User: How can a small protein grip a site made of beta strands and neighbouring helices, where polar backbone groups need hydrogen-bond partners and greasy side chains need cover? The target is AmmeMemoRadiSam system protein B from a marine sediment metagenome, possibly just one domain of it.

Target: MMEQDQSIASKLGEVLSQVLRGKNSLIIASTDFTHYQPKDIAERQDKKALTAILALSPGNLNHAVSRYRISMCGLGPVMAMLTAASLLGAKTARLLKYATSGDISGDYEAVVGYASVVVEK

Starting 66-residue minibinder: SDRRYYIIAPLDDARFRLRDLADPRRIPVSLDRPVWLEPGDEVVVLAPADPDDPDGPILVRIFRVR

Predicted complex (target, then binder):
């Protein structure tokens, strides 16, 4: 179940690292974060996911998503990217921006969380 | 050269629309330091095949900048 999903993402990340080794590359993992929760709840639980991402830890991310029931649509993509990045020598991650849909829609009781993160060697 | 970038971006971010990946000079990597891709660079896009099924397949698209 959760271990098997992380295993699939880990295997994809390993394959990507092998394909991309020795090449210049850009990997984009696309995801939205929390879907349709009050803004304060979305920010609080998305912060848990982002903490794991900034720690470069697919395992911590998988755990946080499960524990806090974060409706993150691209969990697999992100775990695969983090695995590949680590195998290719990435050392740091920075949160560039986090925002919710509330500031645009005016609906703060049902927001979607959005984030941009860069991972670097 | 050893240019490797790894990013997370929203699904519906206009800066990462897949159709723009066909023109490598138009890939708008929105970092706090702009990144220009060069011929021979590899671009991999990972996304949920179905955003409503996060346990479902991972969509993988690989492009080489020409």
């Amino acid at each position: 179940m959760m271990e098997q999903d992380q295993s699939i993402a880990s295997k994809l990340g390993e394959v990507l690292s092998q394909v991309l080794r020795g090449k210049n590359s850009l990997i984009i993992a696309s995801t939205d974060f929390t879907h349709y929760q009050p803004k304060d709840i979305a920010e609080r639980q998305d912060k848990k996911a982002l903490t794991a991402i900034l720690a470069l830890s697919p395992g911590n991310l998988n755990h946080a998503v499960s524990r806090y029931r974060i409706s993150m649509c691209g969990l697999g993509p992100v775990m695969a990217m983090l695995t590949a990045a680590s195998l290719l020598g990435a050392k740091t991650a920075r949160l560039l921006k986090y925002a919710t849909s509330g500031d645009i829609s005016g609906d703060y009781e049902a927001v979607v969380g959005y984030a941009s993160v860069v991972v670097e060697k | 050269s050893d240019r490797r970038y790894y990013i997370i971006a929203p699904l519906d971010d206009a800066r990462f629309r897949l159709r723009d990946l066909a023109d490598p000079r138009r890939i708008p990597v929105s970092l706090d330091r702009p990144v220009w891709l060069e011929p021979g660079d590899e671009v991999v896009v990972l996304a949920p095949a179905d955003p409503d099924d996060p346990d479902g397949p991972i969509l993988v698209r690989i492009f080489r900048v020409r």

Advisor: The binder's first and second strands pair along either side of a target strand running from about Asn24 to Ser30, and their side chains reach the nearby helices. All structures and binding effects here are computed, not measured. Each variant is compared with the parent sequence, the best design so far.

User: Rate V45A/L46R/V60S as a modification to the binder.

Advisor: Very harmful, most likely: no reliable complex is predicted. On the second strand, binder Leu46 sits among the target's Leu16, Ile27, Pro77 and Met81, a greasy place for a charged arginine. That is a plausible cause, though the binder also gives up two valines, one of which touches target Leu12.

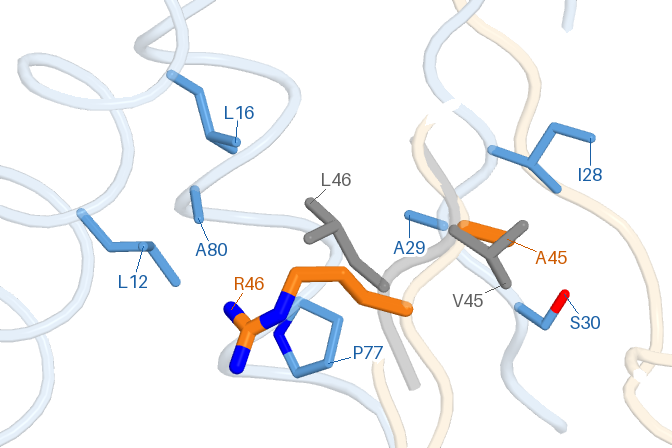
L46R and V45A near target Leu16, Ile28 and Pro77, with old side chains gray, new ones orange and target residues blue. In every panel, a dashed line is a polar contact in that particular model; the discussion ignores those that don't recur across predictions.

User: Would I7A/A9M be a step backward?

Advisor: No, a predicted step forward, and it becomes the parent sequence. On the first strand, Ala7 gives up isoleucine's contacts with target Leu26 and Val118, while Met9 reaches target Ile28. Both keep their backbone hydrogen bonds, so bulk may simply fit better farther along the strand.

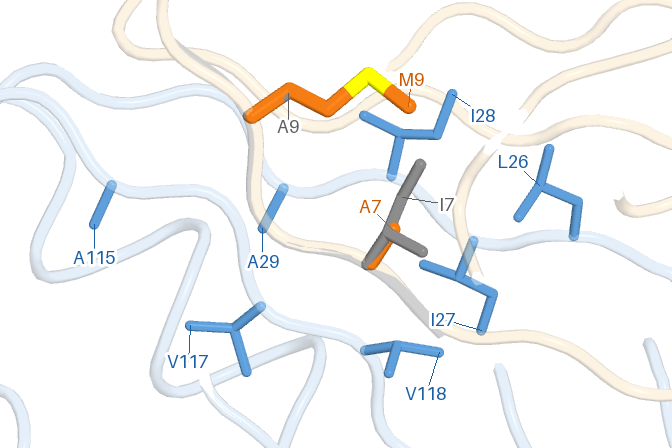
I7A and A9M beside target Leu26, Ile28 and Val118.

User: Does Y6I/V29S/E42Y improve binding to the target?

Advisor: No, predicted binding is far worse. Binder Tyr6 nestles among target Ile27, Met81, Ala85, Leu88 and Val119, whereas the shorter isoleucine only grazes the target, and the backbone pairing with Val119 disappears. Binder position 42 also loses its salt bridge to target Lys23, but the vacated pocket seems the likelier problem.

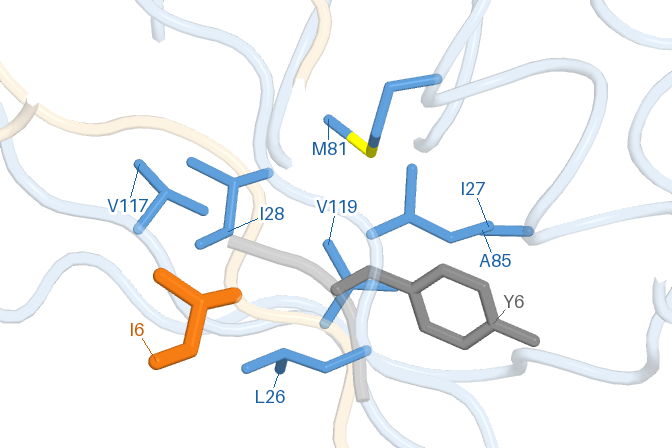
Y6I with target Ile27, Met81, Ala85 and Val119.

User: Say what L11H/R33Y/E42L/L46I does to the interaction.

Advisor: It tightens the modelled interaction and is carried forward. Binder His11 adds a hydrogen bond to target Ser30. Tyr33, replacing a loop arginine with no steady contact, lies against target Leu96 and Val118 and hydrogen-bonds to Glu120. Leu42 trades the salt bridge for nonpolar contact with target Leu20 and Lys23, and Ile46 keeps most of leucine's neighbours. No one mutation can claim the gain.

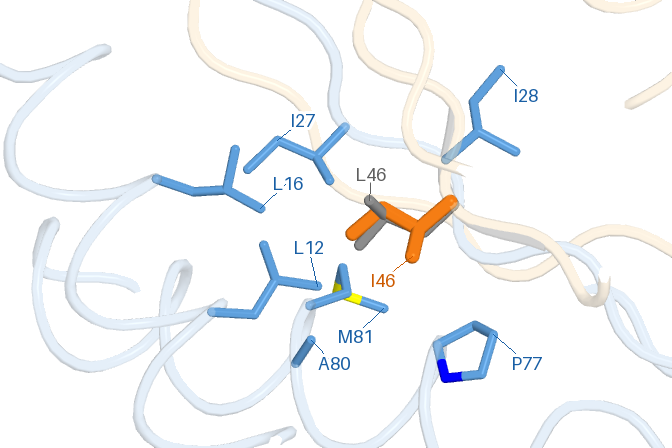
L46I among target Leu16, Ile27, Pro77 and Met81.

User: How would you rate R3I/L21M/V44A/P54Y?

Advisor: Most likely very harmful. Binder Ala44 keeps its strand pairing but no longer reaches target Leu16, Leu20 and Ile27, probably leaving a gap. Ile3 loses arginine's backbone hydrogen bonds to target Asn24 and Ser25. New contacts from the binder's loop residue Tyr54 evidently do not compensate.

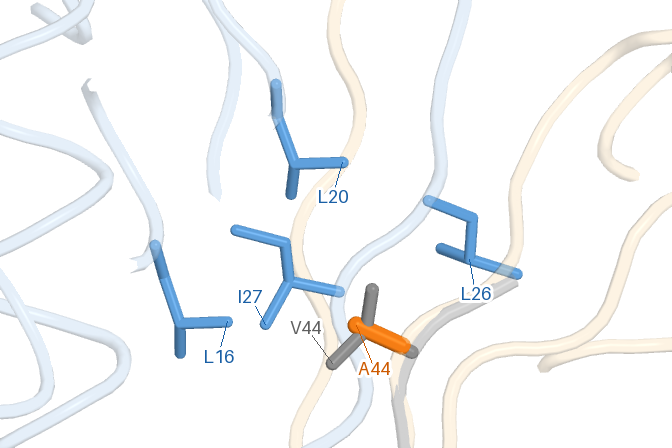
V44A facing target Leu16, Leu20 and Ile27.

User: Would D2K/Y5F/A7R set the binder back?

Advisor: Yes, predicted binding worsens sharply. Binder Arg7 gains a hydrogen bond to target Ser116, but binder residues 3 and 5 both lose their pairing with target Ser25. The start of the strand appears to peel away, perhaps because the long arginine crowds its surroundings.

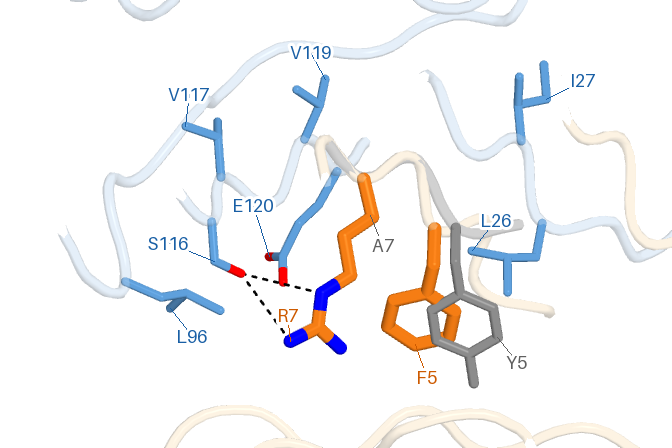
A7R and Y5F near target Leu26, Ile27 and Ser116.

User: Does Y5Q/M9Y/D13I/Y33N improve binding?

Advisor: No, it is predicted to be roughly neutral, so the parent sequence stays. Binder Gln5 preserves the strand pairing, and Tyr9 keeps target Ile28 while adding Ser116. Asn33 loses target Val118 and Glu120, but binder Pro34 picks up Val118, so gains and losses may cancel. Ile13 makes no lasting contact.

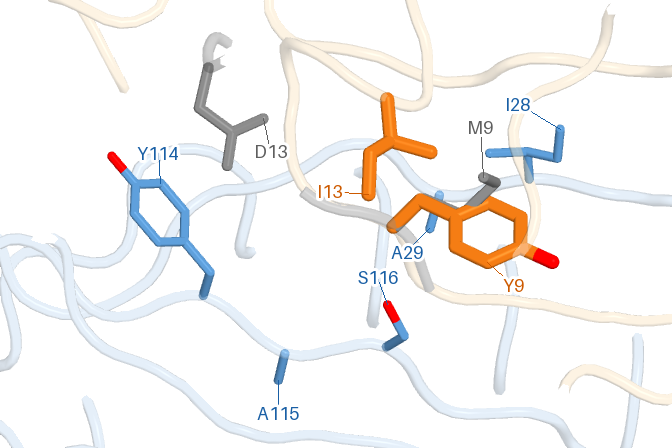
M9Y and D13I with target Ile28, Tyr114 and Ser116.

User: What does R3E/I8L/D41E do to the interaction?

Advisor: It greatly loosens the predicted interaction. Binder Ile8 fills a pocket of target Phe33, Ile53, Val78, Met81 and Val117. Leucine, branched differently, loses Phe33, Met81 and the backbone pairing with Val117. Binder Glu3 also drifts off the target and Tyr5 unpairs, so the damage could begin at either position.

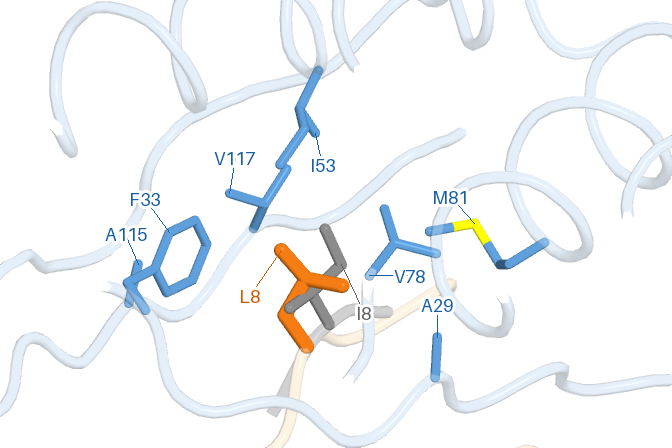
I8L among target Phe33, Ile53, Val78, Met81 and Val117.

User: Rate Y5R/Y6F/R17F.

Advisor: Beneficial, most likely, and it is the new parent sequence. Binder Phe6 keeps all of tyrosine's contacts, suggesting that this pocket needs no hydroxyl, and Arg5 maintains the strand pairing. On the binder's helix, Phe17 covers target Leu26 and Ile28, where arginine had no steady contact. That added nonpolar cover may explain the gain.

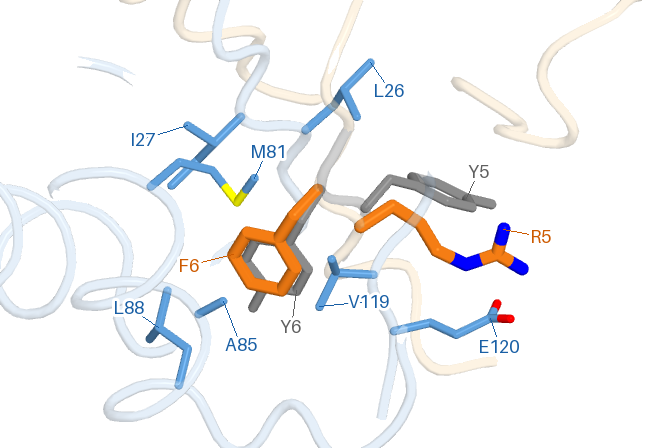
Y6F and Y5R near target Ile27, Met81, Leu88 and Val119.

User: Would R3I/F6M/I8L/M9Q be a step backward?

Advisor: Yes, a large one in the prediction. All four first-strand positions lose their hold, and the binder shifts so that its Arg15 pairs with target Ser25 and Ile27 instead. Changing both pocket-filling residues, Phe6 and Ile8, probably removes much of what keeps the strand in register.

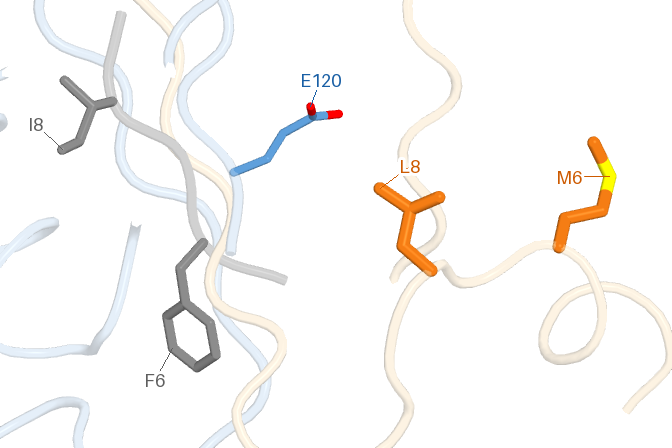
F6M and I8L near target Glu120, with the old binder laid onto the new pose.

User: Does D2A/R4H/H11S strengthen binding?

Advisor: No, predicted binding is about the same, and the variant is not kept. Binder His4 removes a positive charge near target Lys121 and hydrogen-bonds to Ser25 and the Lys23 backbone. Ser11 bonds to target Asp32 but gives up histidine's contacts with Ser30, Thr31 and Cys73, which may offset any benefit.

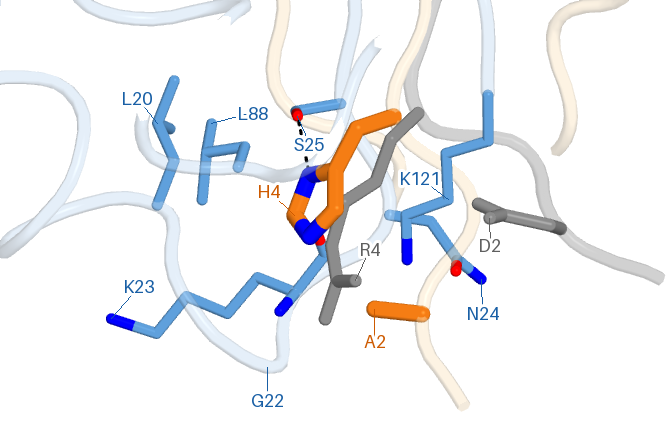
R4H and D2A beside target Lys23, Ser25 and Lys121.

User: Say what R5G/M9F does to the interaction.

Advisor: It loosens the modelled interaction. Both positions keep their backbone bonds and Phe9 still touches target Ile28, though binder Tyr33 loses target Ser116. The contacts explain little. Since tyrosine is tolerated at position 9 in an earlier variant, glycine's flexibility within a strand is a reasonable suspect.

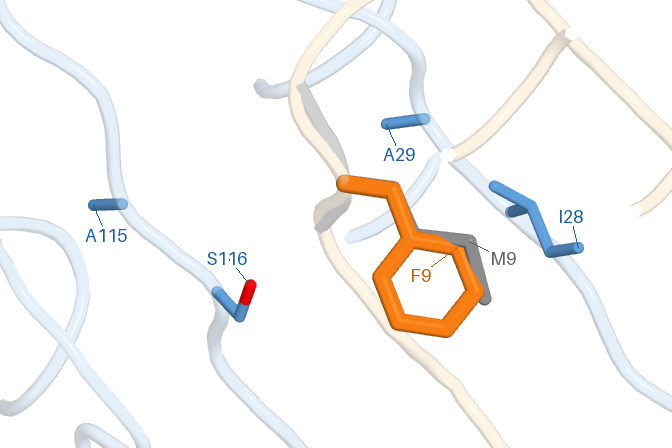
M9F near target Ile28, Ala115 and Ser116.

User: How does R5Y/L37R rate?

Advisor: Very harmful, most likely, with no dependable binding mode predicted. Tyrosine occupies binder position 5 in earlier parent sequences, so suspicion falls on L37R. It puts a charge where a loop leucine covers the target's nonpolar Leu26.

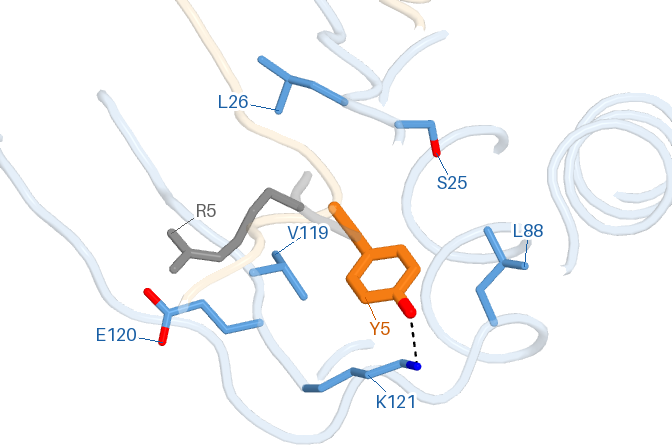
R5Y near target Ser25, Leu26 and Glu120.

User: Is P10M/I46F/I58N a step backward?

Advisor: Yes, predicted binding falls steeply and the binder shifts. Met10 loses proline's contact with target Tyr114, Phe46 trades target Met81 for Ala80, and Asn58 loses target Gly76. The start of the first strand unpairs too. A ring may be too bulky at position 46, although the other mutations could contribute.

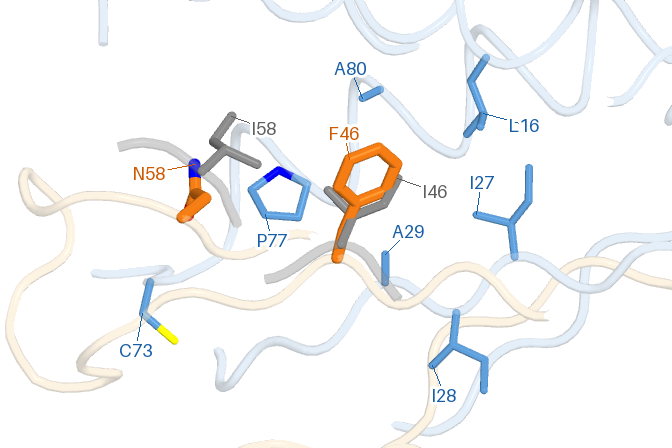
I46F and I58N by target Leu16, Ile27, Pro77 and Ala80.

User: Does R4G/I8V/A14M/L37I improve binding?

Advisor: No, the prediction is roughly neutral, leaving the parent sequence in place. Binder Val8 loses target Ile53 and Met81 but keeps Phe33, Val78 and the pairing with Val117, perhaps because it is beta-branched like isoleucine. Ile37 still covers target Leu26, while Gly4 loses target Leu88 and Met14 gains target Ser30.

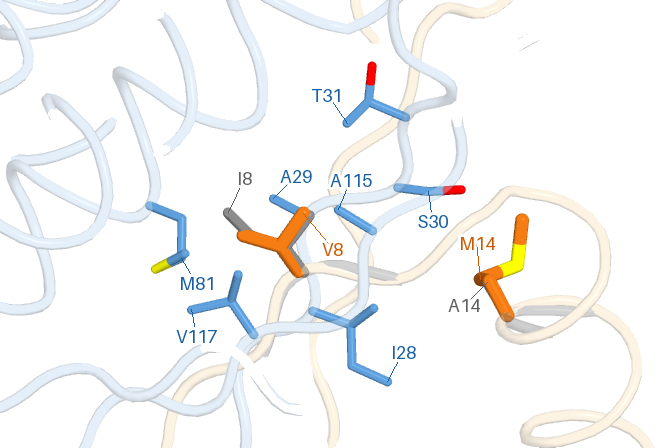
I8V and A14M with target Ser30, Met81 and Val117.

User: What does R3D/R4Q/I8L/P54D do to the interaction?

Advisor: It is predicted to loosen it drastically, leaving no credible complex. The mutations remove binder Arg3, which lies against target Asn24, and Pro54, which touches target Cys73, and reshape the pocket residue at 8. Every variant with I8L fares badly, but each also replaces Arg3, so their effects cannot be separated.

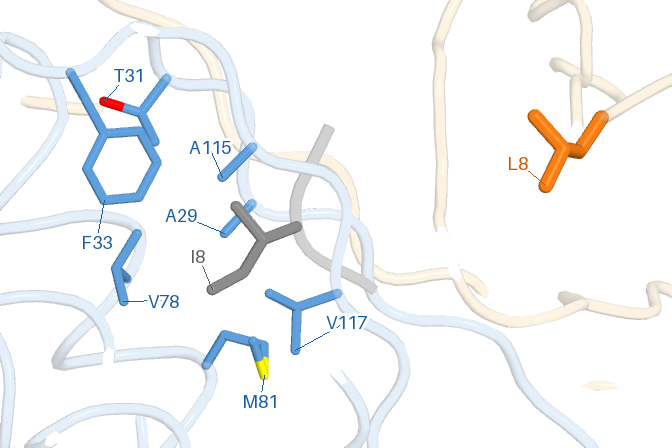
I8L near target Phe33, Val78 and Val117, with the variant laid onto the earlier design's pose.

User: Rate R4H/A14V/F16R/S30D.

Advisor: Beneficial, most likely, and it becomes the parent sequence. Binder His4 again bonds to target Ser25 and the Lys23 backbone, and touches Leu20 and Leu88, this time with binder His11 retained. Val14 rests against target Ser30, while the binder's Arg16 and Asp30 make no steady contact. Histidine is an appealing explanation, but no variant isolates it.

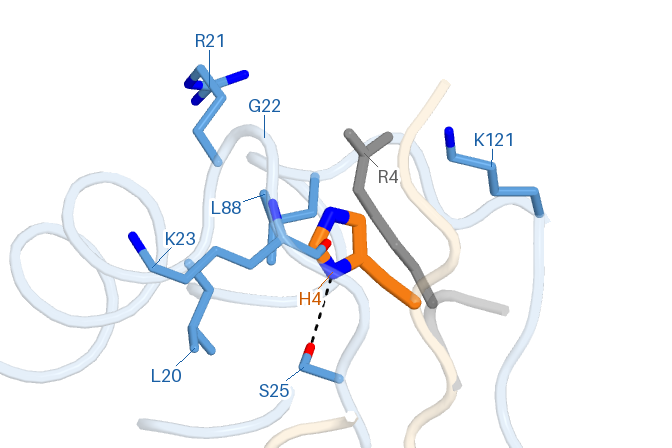
R4H among target Leu20, Lys23, Ser25 and Leu88.

User: Would P34I/A47G be a step backward?

Advisor: Yes, modelled binding is far worse. Binder position 34 loses target Leu96 and Val118, and the second strand slips out of register, with Gly47 now pairing with target Asn24. Losing a rigid loop proline while adding a flexible glycine may leave the binder less able to hold its shape.

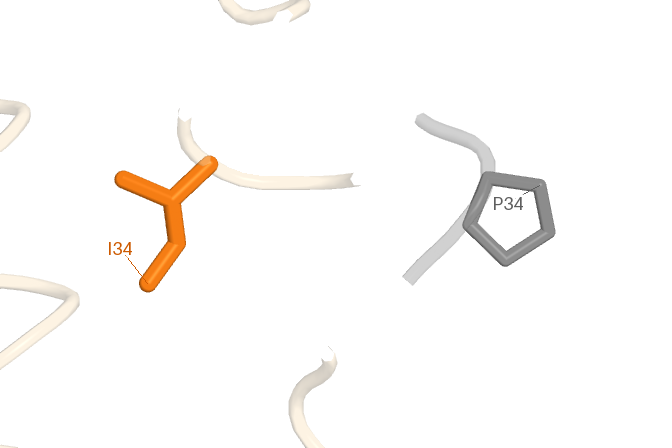
P34I with the old binder laid onto the new pose and no target residue close enough to draw.

User: Which design is best overall, and what does this target want?

Advisor: The best carries I7A/A9M, L11H/R33Y/E42L/L46I, Y5R/Y6F/R17F and R4H/A14V/F16R/S30D. It is predicted to bind far better than the starting design, with a confidently modelled interface.

Final sequence: SDRHRFAIMPHDDVRRFLRDLADPRRIPVDLDYPVWLEPGDLVVVIAPADPDDPDGPILVRIFRVR

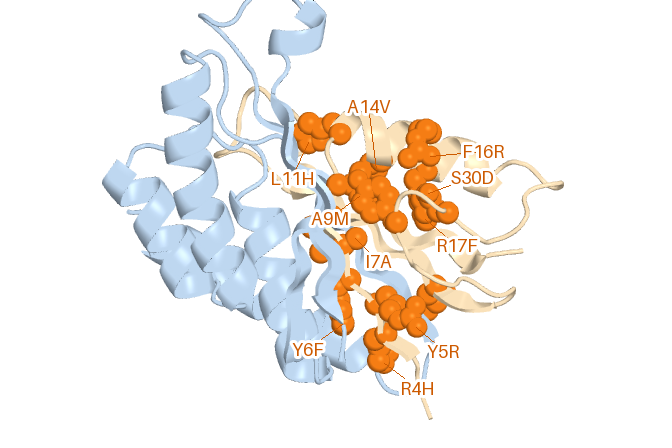
The final complex, with the target pale blue, the binder pale orange and side chains that differ from the start as orange spheres.

The predictions favor two binder strands, residues 3 to 9 and 42 to 46, hydrogen-bonded along both sides of the target's central strand and anchored by well-fitted nonpolar side chains. That means an aromatic ring at binder position 6, isoleucine or valine at 8, valine at 44, and leucine or isoleucine at 46. Around this core they favor binder Ala7 with Met9, Phe17 and an aliphatic residue at 37 to cover target Leu26 and Ile28, and histidines at 4 and 11 for hydrogen bonds at the edges.

They disfavor charge at binder positions 7, 37 and 46, shrinking Val44, glycine at 5 or 47, and replacing Arg3 or Pro34. Because the mutations come in groups, each of these preferences remains an inference.